Designing a nanobody against a Pseudomonas pili assembly chaperone

The starting design is a nanobody that lies across the strands and adjoining loops of a pili assembly chaperone N-terminal domain-containing protein from Pseudomonas. All structures and binding changes described here are a computational model's predictions, not experimental observations.

Target sequence: MNNYFAKGAALGGFLSLLTGPSHAGITLDGTRVVLAGPKKEASILVQNDESASFIIQSWIEPFSASTEQDIPLAITPPLKRLDGNARQRLRVLYQGTGLAADRESVFWLSVQEVPQKSKDENVLQIAVRQRIKLFYRPANLPGDVDQAPSKLQWRLALKNGKPTLEVRNDSAFHISFATVNIKSGSNTYPAPATMLLPYSSQSFAVEGTDSLVPNGTTRIEFETINDEGVSIQHSSNLSS

Starting nanobody: EVQLVESGGGLVQAGGSLRLSCVASGITSSSNVMAWYRQPPGNERDWVATIVGEGTFYADSVKGRFTVSRDNAKNTLYLQMNSLEPEDTATYYCWDETHKIWGQGTLVTVSS

The two are predicted to dock like this:
């Protein structure tokens, strides 16, 4: 049995056997949106998977730190009643200026079902919010987004006495990790990672050891998520 | 308290023009994103046009006929509607994305 599929099936499946069809009412047709310049518009479909109508609410927000500046993006429609099994195209609109020209920018795109109240106390009502990454990718960035993960530079170091995996991203693109593992001999040590920003370096704690020492067979085995939401396997040596 | 008030609706013959206004009051800074929506009789509210900073965007059904613009000094959003068709009959609503508010709407009726 595939460990990825077992975990995914367990998470998605544990409610389907116990609660039936009242699970999650919204499906997006992707796990991210990429607005690629010189275009000023991108879209994603939202589907109501239930037979009942509900209202969806959509918005864009900063990825991390709040700022005073307005977001130069809009999403339309911000509010929509969506009949059973209907679909709605959400459009992301870019004003054409205000974002970096030398690298990707990232935001959150959120879509939420607005719950309708029920007087039947035997009915469990669950509001569902989905939150995906929204990338703006300027035209004419150096490099290739699909090749950026293979050009990451990995180092193993000690930080506060603990083994720490360092990675440098010299590309103009974000790197979304699904998994990051250090392979050393017959052992595998996870280094759970967050998304890596363009032109940045980050450090990730190595789990399951206090004293990892690299040798000539030490490799970094990692998975990234591409523009289509597909997990891609990579293997790299530690950098010199 | 932020409020949006639309005006300029009315009865017009097909092929005619109208200019809608949406005045925002109770704000301390202009909103970067504003939009027009419309609700035809018996239907849901549909997107018409959006302004994001200086960028303008239009639904396919109105492209080339409608123009969205604004005057930030007056806190006013405009919709110039030309070559009006009976299918443009709707209540037109202003949307302020920054403050997450709708106006009360202004009715446009296009007679054949």
């Amino acid at each position: 049995m595939n460990n990825y599929f077992a975990k995914g099936a367990a998470l998605g499946g544990f409610l389907s056997l116990l609660t039936g069809p009242s699970h999650a009412g919204i499906t997006l047709d992707g796990t991210r949106v990429v607005l690629a310049g010189p275009k000023k518009e991108a879209s994603i479909l939202v589907q109501n998977d239930e037979s009942a109508s509900f209202i969806i609410q959509s918005w864009i927000e900063p990825f991390s730190a709040s700022t005073e500046q307005d977001i130069p993006l809009a999403i339309t429609p911000p509010l929509k009643r969506l009949d059973g099994n209907a679909r709605q195209r959400l459009r992301v609109l870019y004003q054409g200026t205000g974002l970096a020209a030398d690298r990707e920018s990232v935001f959150w795109l959120s879509v939420q079902e607005v719950p309708q109240k029920s007087k039947d106390e035997n009915v469990l009502q669950i509001a569902v919010r989905q939150r995906i990454k929204l990338f703006y990718r300027p035209a004419n960035l150096p490099g290739d987004v699909d090749q950026a993960p293979s050009k990451l530079q990995w180092r193993l170091a000690l930080k506060n006495g603990k083994p720490t995996l360092e990675v440098r991203n010299d590309s103009a693109f974000h790197i979304s990790f699904a998994t990051v593992n250090i392979k050393s001999g017959s052992n595998t040590y996870p280094a759970p990672a967050t998304m890596l920003l363009p032109y940045s370096s980050q450090s990730f704690a190595v789990e399951g050891t206090d004293s990892l020492v690299p040798n000539g067979t030490t490799r970094i085995e990692f998975e990234t998520i591409n523009d289509e939401g597909v997990s891609i396997q990579h293997s790299s040596n530690l950098s010199s | 308290e932020v409020q949006l008030v639309e005006s300029g609706g009315g009865l017009v013959q097909a092929g005619g023009s109208l200019r809608l206004s949406c005045v925002a009051s109770g704000i301390t800074s202009s909103s970067n994103v504003m939009a027009w929506y419309r609700q035809p009789p018996g239907n849901e509210r549909d997107w018409v046009a959006t302004i994001v900073g200086e960028g303008t965007f239009y639904a396919d059904s109105v492209k080339g006929r409608f123009t969205v613009s604004r005057d930030n000094a007056k806190n006013t959003l405009y919709l110039q509607m030309n070559s009006l068709e009976p299918e443009d009959t709707a209540t037109y609503y202003c949307w302020d994305e920054t403050h997450k508010i709708w106006g009360q709407g202004t009715l446009v009726t296009v007679s054949s």

Residues are numbered sequentially along each chain, not by an antibody scheme. In the binder's CDR1, N32 touches target D70 and hydrogen-bonds to Q95 and the I71 backbone, while V33 rests on A74. In CDR2, T50 meets target L93, V52 meets P72, L73 and Q95, and F57 lies against K40, L93 and Y94. W95 of CDR3 covers target P78.

The binder's framework also takes part. Y37 hydrogen-bonds to target T76 and rests on P77 and P78, W47 meets T76 and R91, and E44 and D46 form salt bridges with target R81 and K80, respectively.

1. N32D, in CDR1, makes the design less likely to bind, by the model. The asparagine's hydrogen bonds to target I71 and Q95 disappear, and the aspartate only grazes I71 and P72. Aspartate cannot donate hydrogen bonds as an amide does, and it probably sits poorly near the like-charged target D70. Binder E97 gains contacts with target A74 and I75, but the starting design stays.

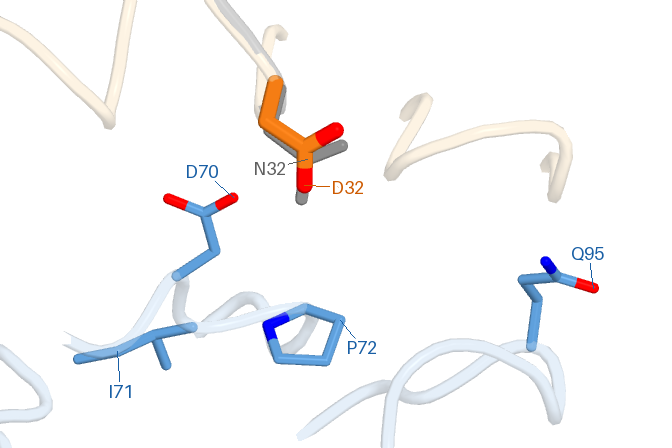
N32D beside target D70, I71, P72 and Q95, with the old side chain gray, the new one orange and target residues blue. Here and below, any dashes link polar atoms that lie close in one sampled model; the text goes by what most predictions agree on, which may be fewer bonds.

2. With F57T in CDR2, the model finds binding less likely. Threonine keeps target L93, touches R91 and hydrogen-bonds to E41, but gives up the ring's contacts with K40 and Y94. The binder shifts, and its Y37 leaves target T76, P77 and P78. A small side chain seems unable to seat the binder as the ring does, and the change is dropped.

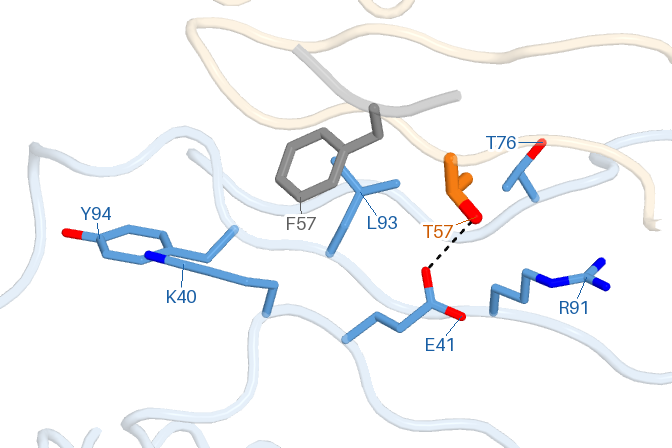
F57T with target K40, E41, R91, L93 and Y94.

3. G55A, also in CDR2, is more likely to bind, by the model. Glycine only brushes target Q95, whereas alanine's methyl group settles against it. That added contact, perhaps with a stiffer loop, plausibly outweighs the contacts lost between binder V52 and target P72 and between binder F57 and target Y94. This becomes the best design so far.

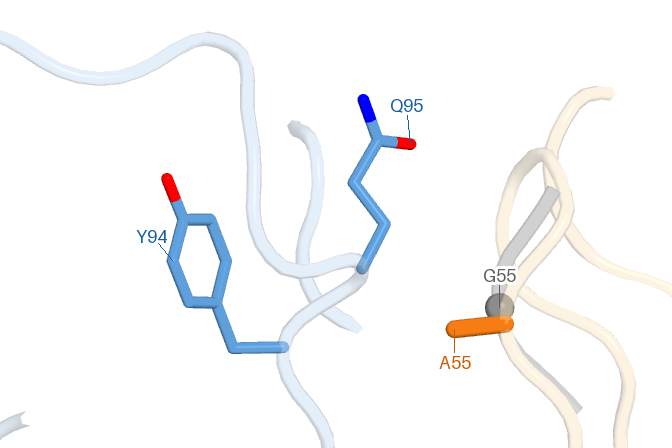
G55A next to target Y94 and Q95.

4. F57M lowers the modelled likelihood of binding relative to the G55A design. Methionine keeps target L93 and reaches E41, T76 and R91, but leaves K40. Binder Y37 again loses its hold on target T76 and P77. A flexible chain touches more neighbors here, yet appears to be a poor substitute for a flat ring. F57 stays.

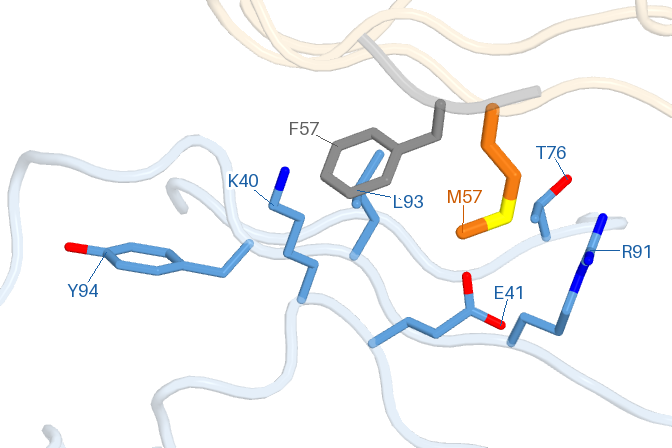
F57M among target K40, E41, T76, R91 and L93.

5. The next candidate, F57Y, is predicted to be less likely to bind. Tyrosine retains target L93 and replaces phenylalanine's packing against K40 with hydrogen bonds to the K40 and Y94 backbone. These contacts do not explain the loss, although burying a hydroxyl may cost more than its bonds repay. The change is not kept.

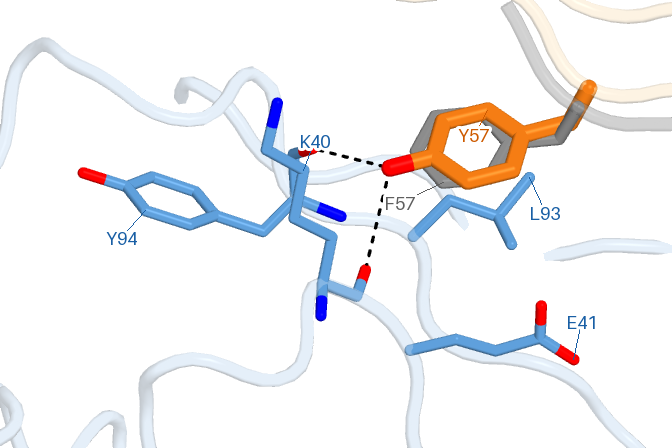
F57Y near target K40, L93 and Y94.

6. N32R/F57R changes CDR1 and CDR2 together, and the model rates it far less likely to bind. R32 trades hydrogen bonds to target I71 and Q95 for a salt bridge with D70 and contact with P72. R57 keeps L93 and meets T76, but leaves K40 and brings positive charge close to target R91. The pose moves, breaking the salt bridge between binder E44 and target R81. Repulsion at R91 is a plausible cause, but this pair cannot separate the two changes, and neither is kept.

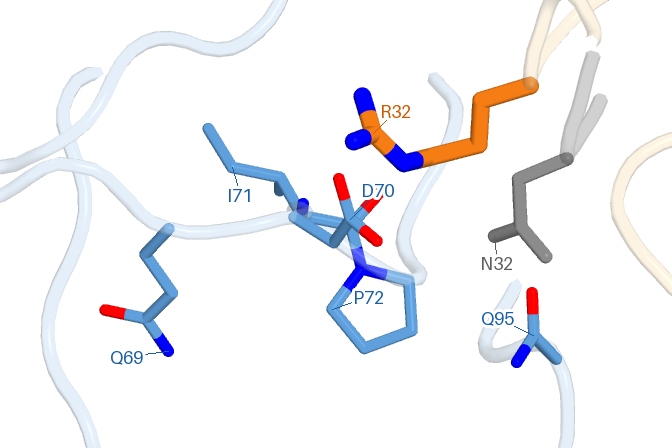
N32R with target D70, I71, P72 and Q95.

7. For F57L, binding is less likely, by the model. Leucine touches target T76, R91 and L93 but loses K40. As with threonine and methionine, binder T50 gains a hydrogen bond to target T76 while Y37 loses its own. Hydrophobicity alone appears insufficient at position 57, so phenylalanine remains.

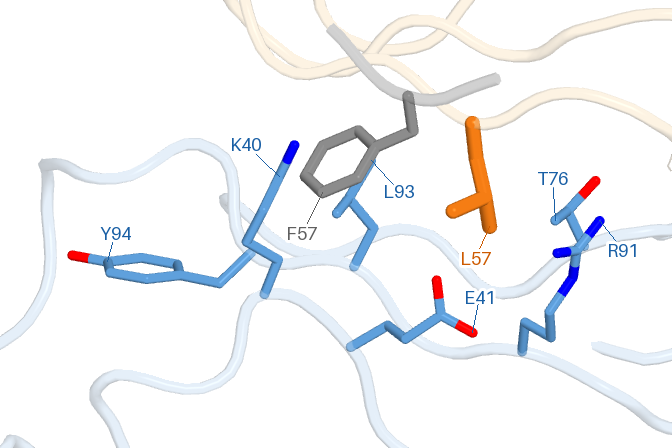
F57L beside target K40, T76, R91 and L93.

8. E97Q, in CDR3, raises the predicted likelihood of binding. The glutamate has no consistent partner in the best design so far, while glutamine hydrogen-bonds to the backbone of target L73 and I75. An amide can both donate and accept hydrogen bonds, which probably suits this stretch of strand and avoids burying a charge. The best design so far now carries G55A/E97Q.

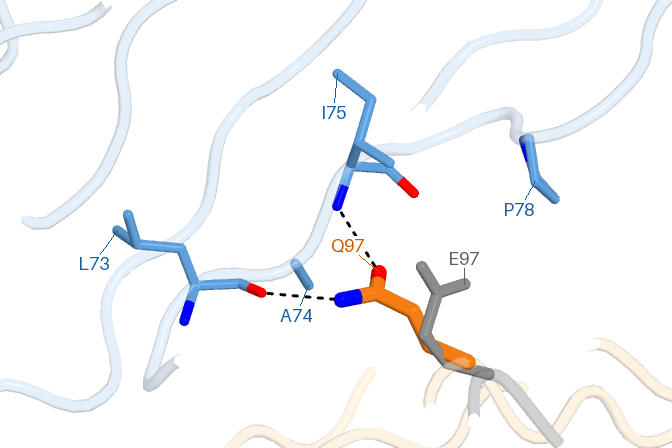
E97Q alongside target L73, A74 and I75.

9. V52A shortens a CDR2 side chain and leaves the design less likely to bind, by the model. Valine touches target P72, L73 and Q95, but alanine reaches only Q95. New hydrogen bonds from neighboring parts of the binder to target D70 and Q95 apparently cannot replace the lost nonpolar contact. The change is set aside.

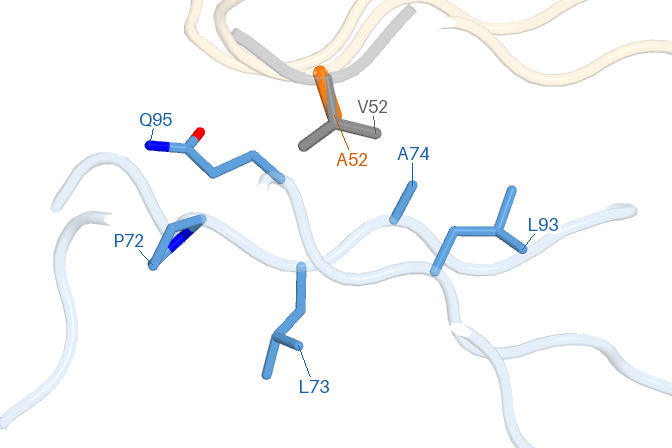
V52A with target P72, L73 and Q95.

10. N32L/V52I, spanning CDR1 and CDR2, comes out more likely to bind in the model. L32 gives up the hydrogen bond to target Q95 and lies against D70 and P72. I52 keeps P72 and Q95 and exchanges L73 for A74, L93 and Y94, while binder W47 moves from target R91 to L93. Fuller nonpolar coverage is a reasonable explanation, though neither change can be credited alone. Both join G55A/E97Q in the best design so far.

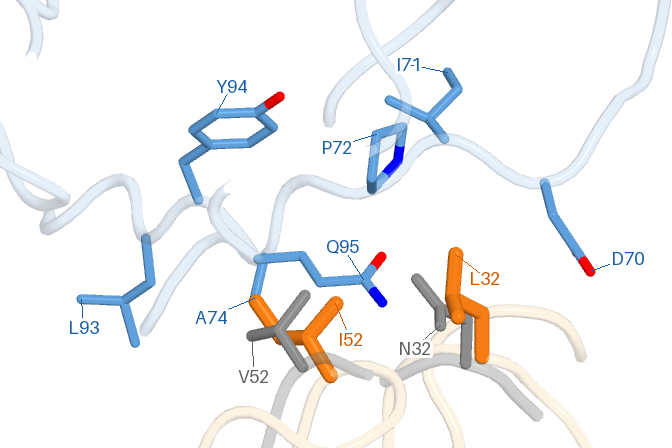
N32L/V52I against target D70, P72, A74, L93, Y94 and Q95.

11. I52Q makes binding far less likely, by the model. Glutamine loses all of isoleucine's packing and only skims target I60, D70, I71 and L73. Binder W47 and T50 also come away from target L93. A polar amide seems ill suited to this largely nonpolar patch, and I52 is retained.

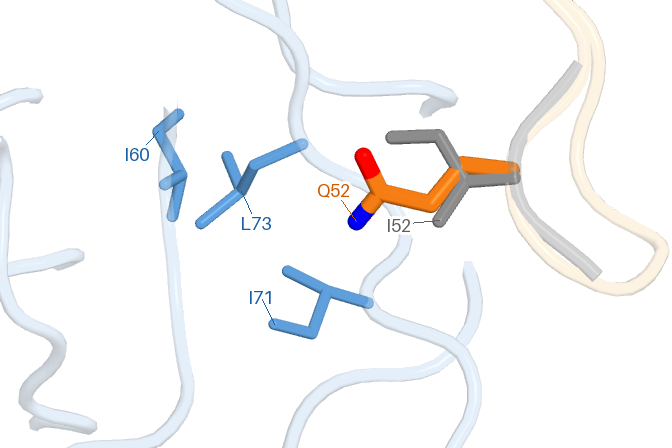
I52Q near target I60, I71 and L73, with the old binder superimposed on the new pose.

12. The model judges the CDR2 pair T50M/I52S much less likely to bind. M50 meets target A74 in place of L93, and S52 keeps only a faint touch on P72. The binder shifts, and its Q97 loses the hydrogen bond to target I75. Serine may leave a gap and methionine may crowd the surface, but their effects are not separated. Neither is carried forward.

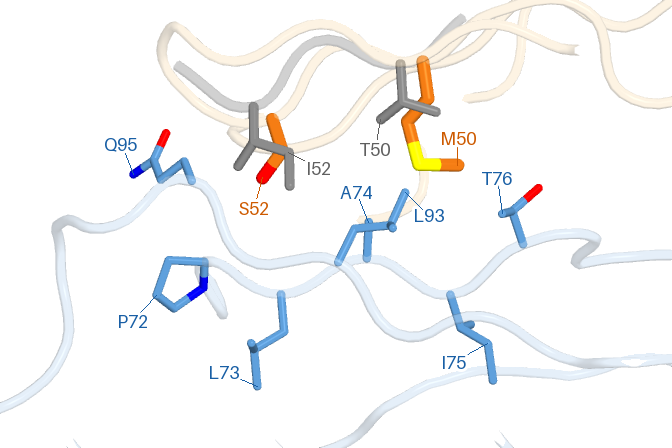
T50M/I52S with target P72, A74, I75 and L93.

13. With I52Y, the predicted likelihood of binding falls sharply. Tyrosine still meets target A74, L93 and Q95 but loses P72 and Y94. The pose changes, separating binder L32 from target D70, Y37 from P77 and W47 from T76, despite new contacts at target L79 and K80. The ring is probably too bulky for the space isoleucine fills, and the change is dropped.

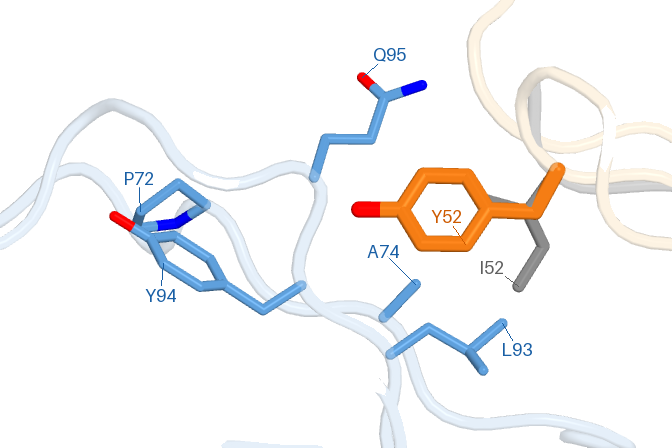
I52Y among target P72, A74, L93, Y94 and Q95, with the old binder superimposed on the new pose.

14. I52F/F57G is far less likely to bind, by the model. It puts a ring where isoleucine covers the patch around target P72 and A74, and removes the ring that meets K40 and L93. The model cannot place this binder with confidence, so there are no dependable new contacts to interpret and neither change can be singled out. The best design so far stands.

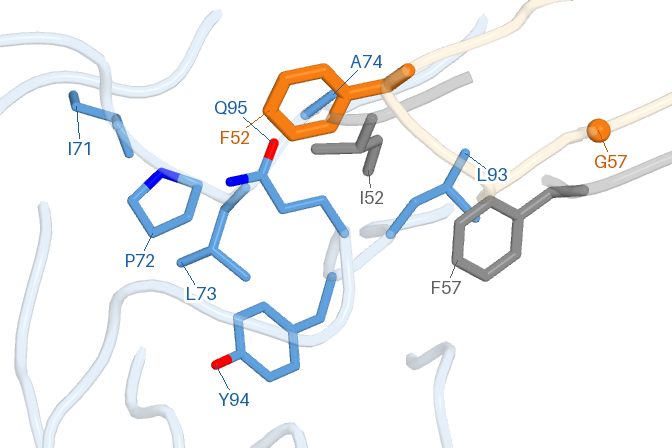
I52F/F57G with target P72, A74, L93, Y94 and Q95.

15. L32R, in CDR1, leaves the design about as likely to bind, by the model. Arginine keeps leucine's contacts with target D70 and P72, and adds a salt bridge to D70 and a hydrogen bond to Q95. Such bonds compete with water, which may explain the lack of a clear gain. This tolerance hints that R57 was the larger problem in candidate 6, although the surrounding design differs. L32 is kept.

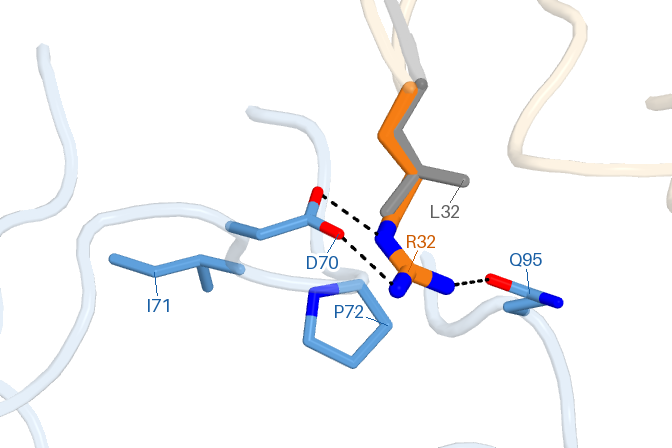
L32R beside target D70, P72 and Q95.

The best design overall is candidate 10, which carries N32L/V52I/G55A/E97Q. The model places it confidently and rates it far more likely to bind than the starting design.

Final nanobody: EVQLVESGGGLVQAGGSLRLSCVASGITSSSLVMAWYRQPPGNERDWVATIIGEATFYADSVKGRFTVSRDNAKNTLYLQMNSLEPEDTATYYCWDQTHKIWGQGTLVTVSS

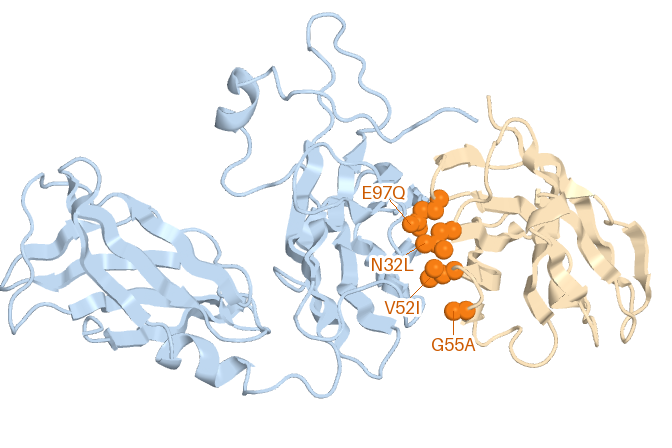
The final complex, with the target pale blue, the binder pale orange and the side chains that differ from the start as orange spheres.

For this target, the predictions favor close nonpolar coverage of P72, A74 and L93. Binder position 52 is central and does best with a medium-sized, branched, hydrophobic side chain, isoleucine in the final design. Every candidate with a smaller, polar or aromatic residue there fares worse. Position 57 favors phenylalanine against target K40 and L93, and even tyrosine falls short.

Around that center, the model prefers alanine to glycine at binder position 55, against target Q95, and a neutral amide at position 97, facing the L73 and I75 backbone. Position 32 accepts leucine or arginine beside target D70 and P72. The final interface also rests on binder Y37, W95 and W102 around target P78, W47 and T50 on L93, V33 on A74, E44 on R81 and K100 on W59, though none of these is tested alone.

The predictions argue against negative charge near target D70, more tentatively against positive charge near R91, and against giving up well-fitted packing merely to add hydrogen bonds.